A lone aspartate interrupts the hydrophobic first strand of Asr1156, a protein from Nostoc. That strand, the loop after it and the neighbouring helices form the site for the 94-residue minibinder examined here.

The target sequence is: MILDLSQIDFVDSSGLGALVQLAKQAQTAEGTLQIVTNARVTQTVKLVRLEKFLSLQSTVDAAVENIKGA

The starting binder is: SNYNIIRITKDDVEVEGSKISPSILARVLLFQNITYGISKEKLKKIIIKIFTKNTGLSKKIIKKLLKEAEKTPDSKEDLAKKFGNKFLKYKKKQ

Predicted starting complex, target first:
Amino acid sequence: MILDLSQIDFVDSSGLGALVQLAKQAQTAEGTLQIVTNARVTQTVKLVRLEKFLSLQSTVDAAVENIKGA
Amino acid sequence: SNYNIIRITKDDVEVEGSKISPSILARVLLFQNITYGISKEKLKKIIIKIFTKNTGLSKKIIKKLLKEAEKTPDSKEDLAKKFGNKFLKYKKKQ
């Protein structure tokens, strides 16, 4: 599954909590999760050290390539 | 293609693919609503659109479950989560 967040302006701590729960469920149900981000969302994820838990990609094409390469 | 793409914006959710779990869709809507606080009427339109397209249930059934979710008195849960719970309970009865 690819979750495209590239058009999101920001995410706060409540949104990050919901994103983590979504990611856990998607990894179990869909097998793979790729998250397409932008600079602001990526920075927020890194500040709270969630980038090791989430597979972040800069583009949909990169997310697709990662799925195909697995 | 053996993957689904879900695009989230402040105003909408777009789904490409045909195999996405309804519980994942409910979680996506929860994330969007927590992040942006979209209007109740807009959220209802998104729920009807996405669940009718992706679950095989009629729009009538989805609207019924949505009305039941609106009546559920739980101040900790938003409409997207209440609907998801009603939907899962309905599927178990099927």

All structures and rankings here come from computation, and none reflects a measured affinity. The binder's first strand pairs with the target's, while its first helix lies against the helix running through target L22. Each design is made from the running best and compared with it. Residues belong to the binder unless marked as the target's.

The first design, I5T+I6L+I20Y+S23K, ranks far worse than the start. L6 keeps the backbone hydrogen bonds to target I2 and D4, but loses the side-chain contact that isoleucine makes with target M1 and L3. K23 gives up serine's hydrogen bond to target Q25, while T5 and Y20 keep their partners. Poorer packing beside the paired strands is a plausible cause, though no replacement is isolated.

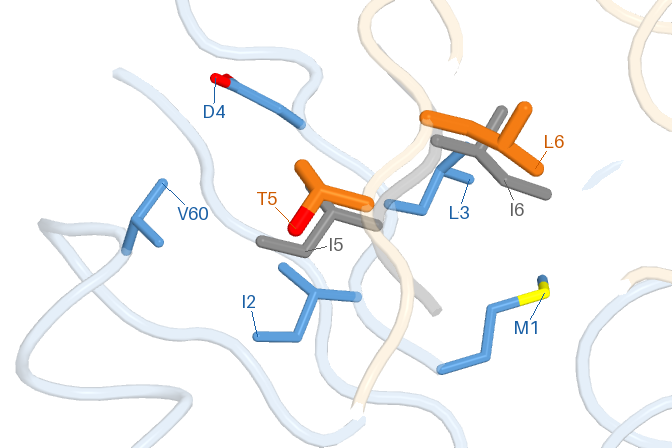
I6L and I5T beside target M1, I2, L3 and D4, with old side chains in gray, new ones in orange and target residues in blue. These views use one predicted model apiece and draw its polar contacts as dashes; the description keeps to bonds found in a majority of the models.

I5N+Y36H also ranks far worse. On the strand, polar N5 only grazes target I2, against which isoleucine rests. In the helix, H36 still meets target I8 but lacks tyrosine's hydrogen bond to the backbone of target D9. The interface thus thins in separate places, and either could matter.

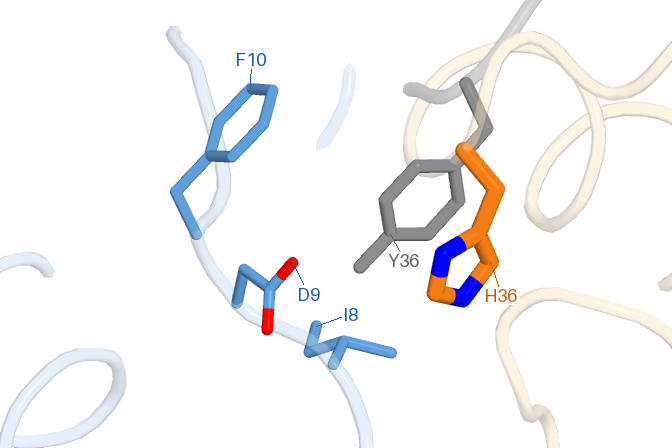
Y36H with target I8, D9 and F10.

With I5A+I6L+R7N+I8F, the ranking is far worse and the binder cannot be placed reliably. The original residues cover target M1, I2, L3 and L5, and R7 forms a salt bridge with target D4. Rewriting this stretch may undermine the strand pairing, but there are no new contacts to confirm it.

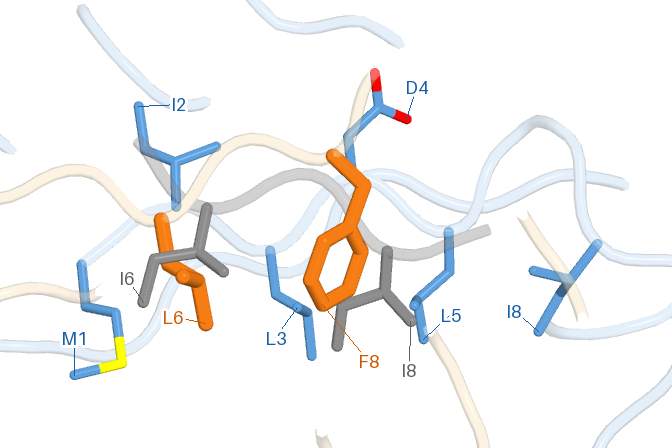
I6L and I8F with the target stretch from M1 to L5.

N4S+I5K+K19R+R27K ranks about level with the running best and is not kept. S4 preserves the backbone bond to target I2, and K5 lies against target I2, D4 and V60, its long carbon chain perhaps standing in for isoleucine. K27 still touches target L22, while R19 sits clear of the target. Side-chain hydrogen bonds to target E30, Q25 and D9 disappear, as does R7's salt bridge, suggesting that these polar links are dispensable or compensated.

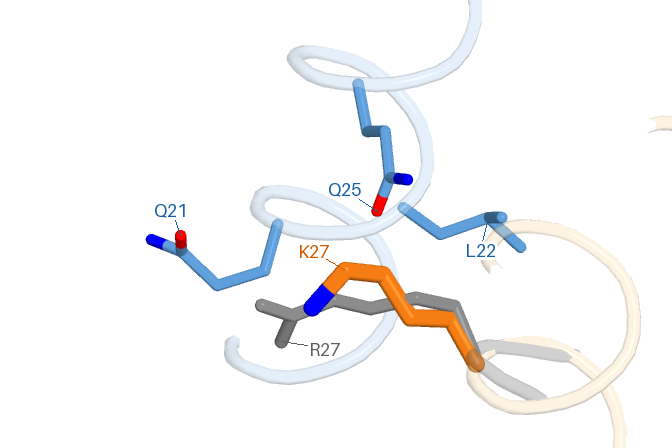
R27K near target Q21, L22 and Q25.

V28I+F31L gives a worse ranking. F31 fills a hydrophobic pocket formed by target L5, I8, V11, G15, A18 and L19, whereas the smaller L31 reaches only target L3. I28 loses valine's contact with target L22, and the binder settles into a different position. The pocket probably favors a broad ring, although the two replacements cannot be separated.

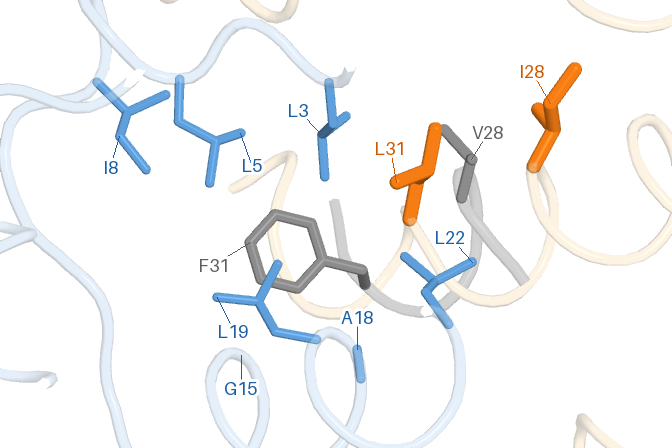
F31L and V28I with target L3, L5, A18, L19 and L22.

N4D+S23Y leaves the ranking essentially unchanged. D4 retains the backbone bond to target I2, but trades a hydrogen bond to target E30 for the proximity of like charges. Y23 leans against target Q25 instead of hydrogen bonding to it. Both positions seem tolerant, unless a gain masks a loss.

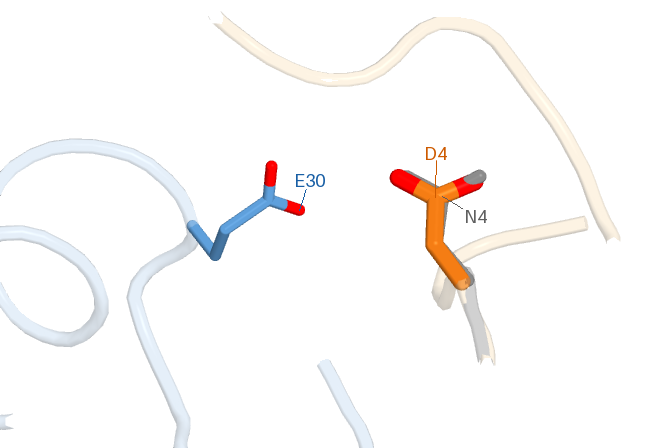
N4D next to target E30.

K19E+S23A likewise ranks about the same. K19 only brushes target E30, and E19 makes no lasting contact, so the charge reversal has little to disturb. A23 has no hydroxyl to offer target Q25, another sign that this hydrogen bond contributes little.

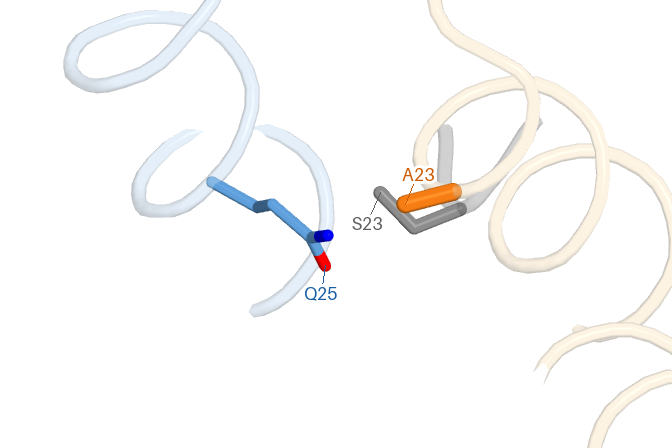
S23A beside target Q25.

The next design, R27V+I34V, ranks worse. V27 touches target Q21 and L22 but cannot reproduce arginine's hydrogen bond to target Q25, and V34 stays against target S14. Elsewhere, F31 loses target V11 and Y36 its bond to target D9. Two shorter, β-branched residues may seat the helix less well, though the contacts single out neither.

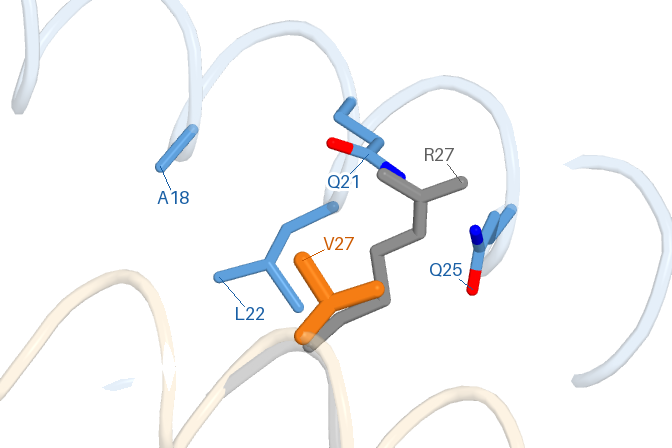
R27V among target A18, Q21, L22 and Q25.

Y3E+N4F ranks worse as well. The Y3 ring spans target I2, V64 and I67, a hydrophobic patch of which the charged E3 reaches only I67. F4 keeps the backbone bond and adds contact with target M1 and E30, but cannot hydrogen bond to the latter. The uncovered patch or the added bulk could be responsible.

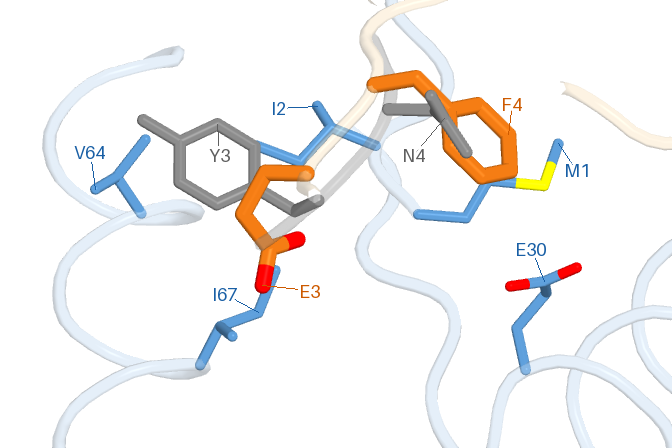
N4F and Y3E with target M1, I2, E30, V64 and I67.

For V28M+F31I, the ranking is again worse. Neither new side chain stays in contact with the target, so the pocket loses F31 and target L22 loses V28. The binder shifts, bringing L30 against target Q21 and L22 and I34 against target L3. Hydrophobicity alone appears insufficient to hold the helix in its original place.

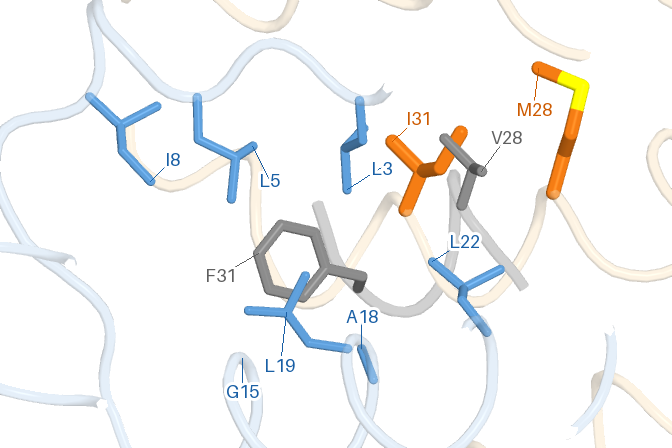
F31I and V28M with target L5, I8, A18, L19 and L22.

Y3T+F31M also ranks worse. T3 retains target I2 but falls short of target V64 and I67. Flexible M31 enters the pocket, meeting target L5, A18 and L19 while missing I8, V11 and G15. Contact between I6 and target M1 also lapses. Each replacement covers less hydrophobic surface than the ring it displaces, which plausibly explains the decline.

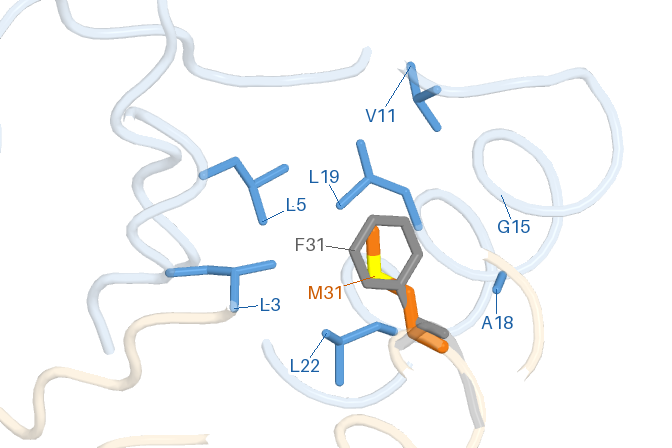
F31M among target L5, V11, G15, A18 and L19.

I5F+I8H+F31Q+Y36F ranks far worse, and no dependable arrangement of the complex emerges. H8 and Q31 put polar groups where the old residues meet target L3, L5 and the pocket. F5 adds bulk where isoleucine meets target I2, and F36 lacks the hydroxyl for target D9. The polar replacements are likely suspects, on chemical grounds alone.

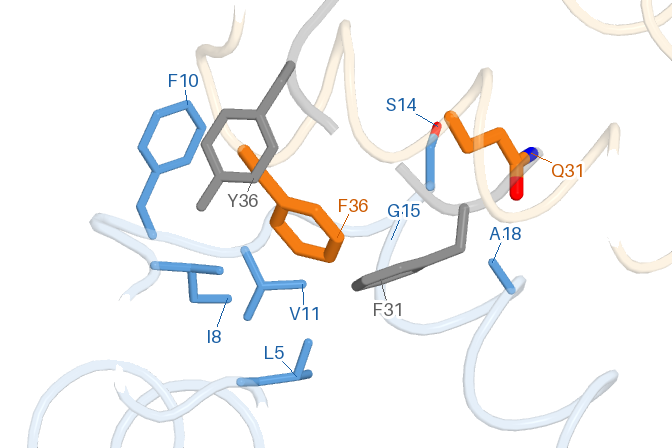
F31Q and Y36F with target L5, I8, F10, V11 and A18.

N4A+I6V ranks better and becomes the running best. A4 keeps the backbone bond to target I2 while giving up the hydrogen bond to target E30. V6 preserves both the strand pairing and the contact with target M1 and L3, which leucine loses; a compact β-branched residue may suit this spot. Yet F31 loses target V11 and Y36 its bond to target D9, so the contacts do not account for the gain.

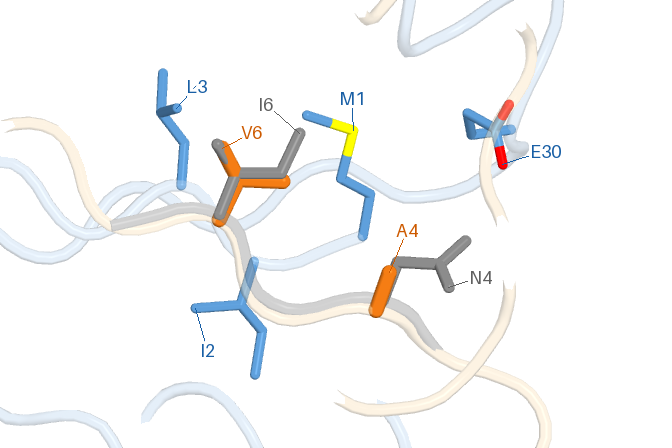
I6V and N4A with target M1, I2, L3 and E30.

On this new background, S21A+I24G ranks worse. I24 lies among target M1, Q25, A26 and A29, whereas G24 merely skims target L22 and Q25. A21 loses a backbone hydrogen bond to target E30. Glycine both removes packing and tends to destabilize helices, and the contacts gained by R27, V28 and F31 apparently do not compensate.

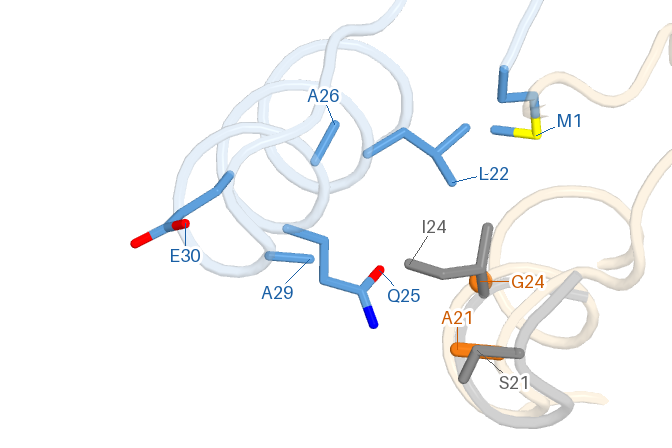
I24G and S21A with target M1, Q25, A26, A29 and E30.

Y3W+S23K+R27D+V28H ranks far worse, with the binder's placement left uncertain. R27 and V28 ordinarily cover target L22, and a short acid and a polar ring are unlikely substitutes against a leucine. W3 enlarges the ring facing target I2, V64 and I67, and K23 replaces the serine bonded to target Q25. Their separate effects remain unknown.

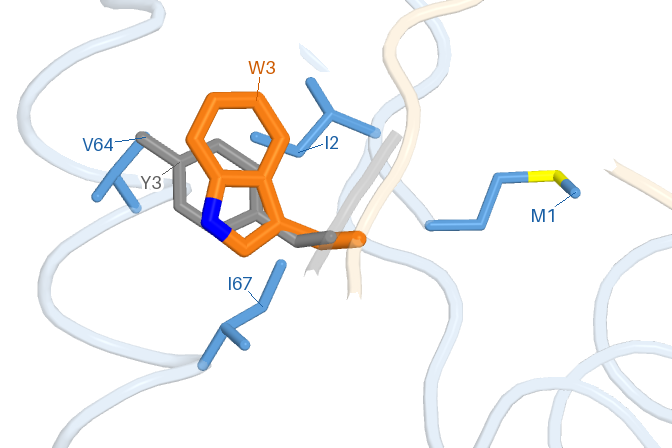
Y3W with target M1, I2, V64 and I67.

A better ranking follows from I8L+F87L, and both are carried forward. L8 keeps the backbone bond to target D4 and the contact with target L5, but leaves target L3. F31 exchanges target I8 for V11, and Y36 now hydrogen bonds to the backbone of target D9 and F10. The helix may sit better against this loop. Position 87, in the fourth helix, is off the interface, so any contribution from it would be indirect.

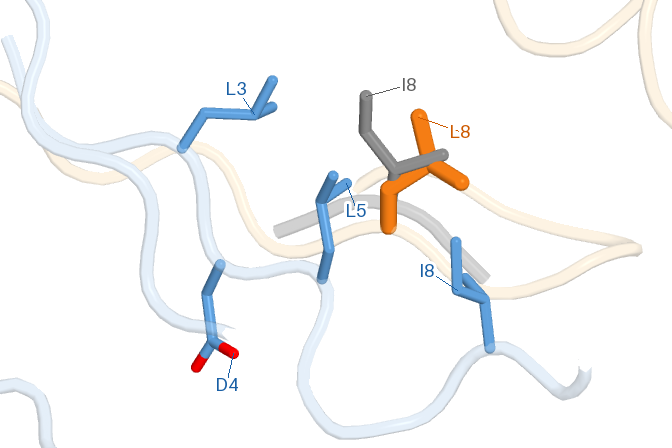
I8L beside target L3, D4, L5 and I8.

R27Q+K91L makes no real difference to the ranking and is set aside. Q27 stays against target Q25 but loses target L22, while position 91 touches the target in neither form. New contacts, from L8 to target L3 and from I20 to target M1, may offset the loss.

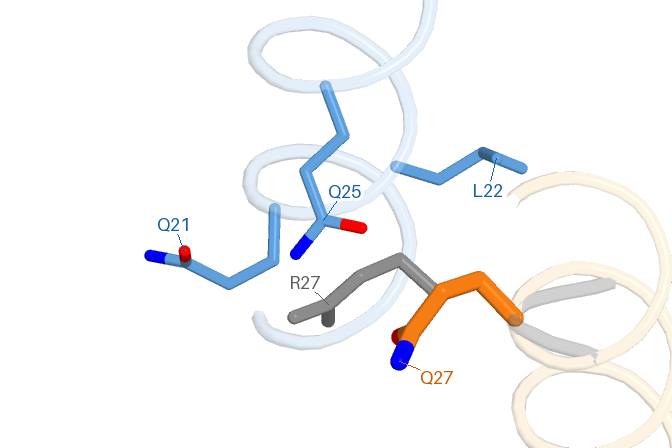
R27Q near target Q21, L22 and Q25.

S23Q+I24V+I46L+A80I ranks better, taking over as the running best. V24 retains target M1, Q25 and A26 but lets go of target A29 and E30. I20 now meets target M1 and E30, perhaps given room by the smaller valine, and F31 regains target I8. Q23 only grazes target Q25. L46 and I80 lie away from the target and could act through the binder's fold, so credit belongs to the set.

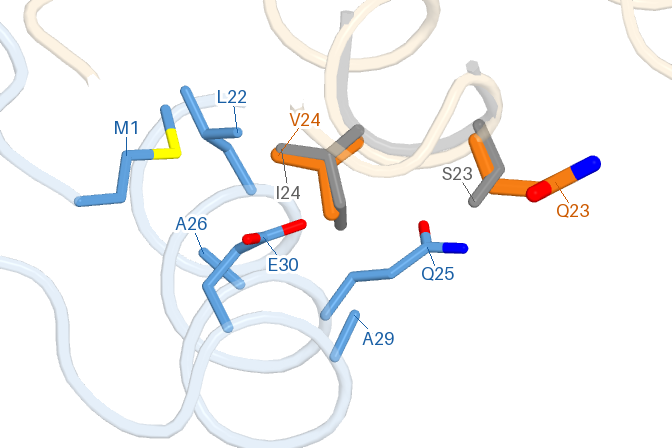
I24V and S23Q with target M1, Q25, A26, A29 and E30.

A4M+R7Y ranks worse. M4 keeps the backbone bond and reaches target M1 and E30, while I20 loses target E30. Y7 rests against target D4 but cannot form arginine's salt bridge. That bridge has lapsed before at no evident cost, so crowding at position 4 is also plausible, particularly as phenylalanine there accompanies a decline too.

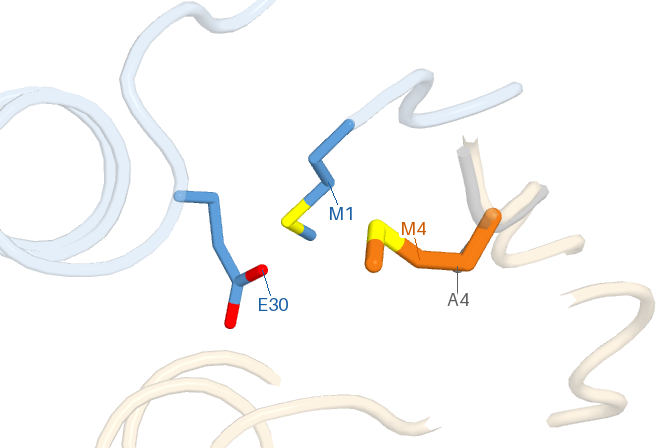
A4M with target M1 and E30.

The best design overall carries N4A+I6V, I8L+F87L and S23Q+I24V+I46L+A80I. It ranks far better than the start, and its interface is predicted with confidence.

Its sequence is: SNYAIVRLTKDDVEVEGSKISPQVLARVLLFQNITYGISKEKLKKLIIKIFTKNTGLSKKIIKKLLKEAEKTPDSKEDLIKKFGNKLLKYKKKQ

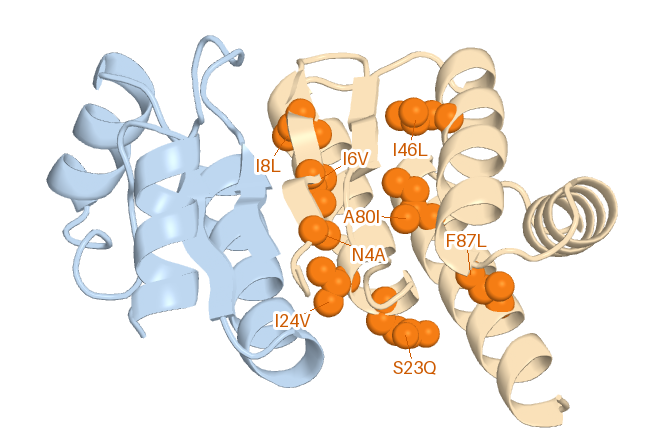
The final complex, with the target in pale blue, the binder in pale orange and side chains that differ from the start as orange spheres.

Against this target, the predictions favor a paired strand backed by a hydrophobic helix face. Positions 4, 6 and 8 supply backbone bonds to target I2 and D4, with a small side chain preferred at 4, valine at 6 and leucine at 8. Y3 covers target I2, V64 and I67, position 5 seems to need an aliphatic stretch against target I2, and R7 complements target D4. On the helix, the predictions favor phenylalanine at 31 for the pocket, valine at 24 and 28, a long side chain at 27, and tyrosine at 36 for the backbone of target D9 and F10. Positions 19 and 23 appear permissive. Although every replacement is tested in combination, the rankings argue against bulk at 4, leucine at 6, glycine at 24, polar residues at 8, 28 or 31, and removal of the rings at 3 and 31.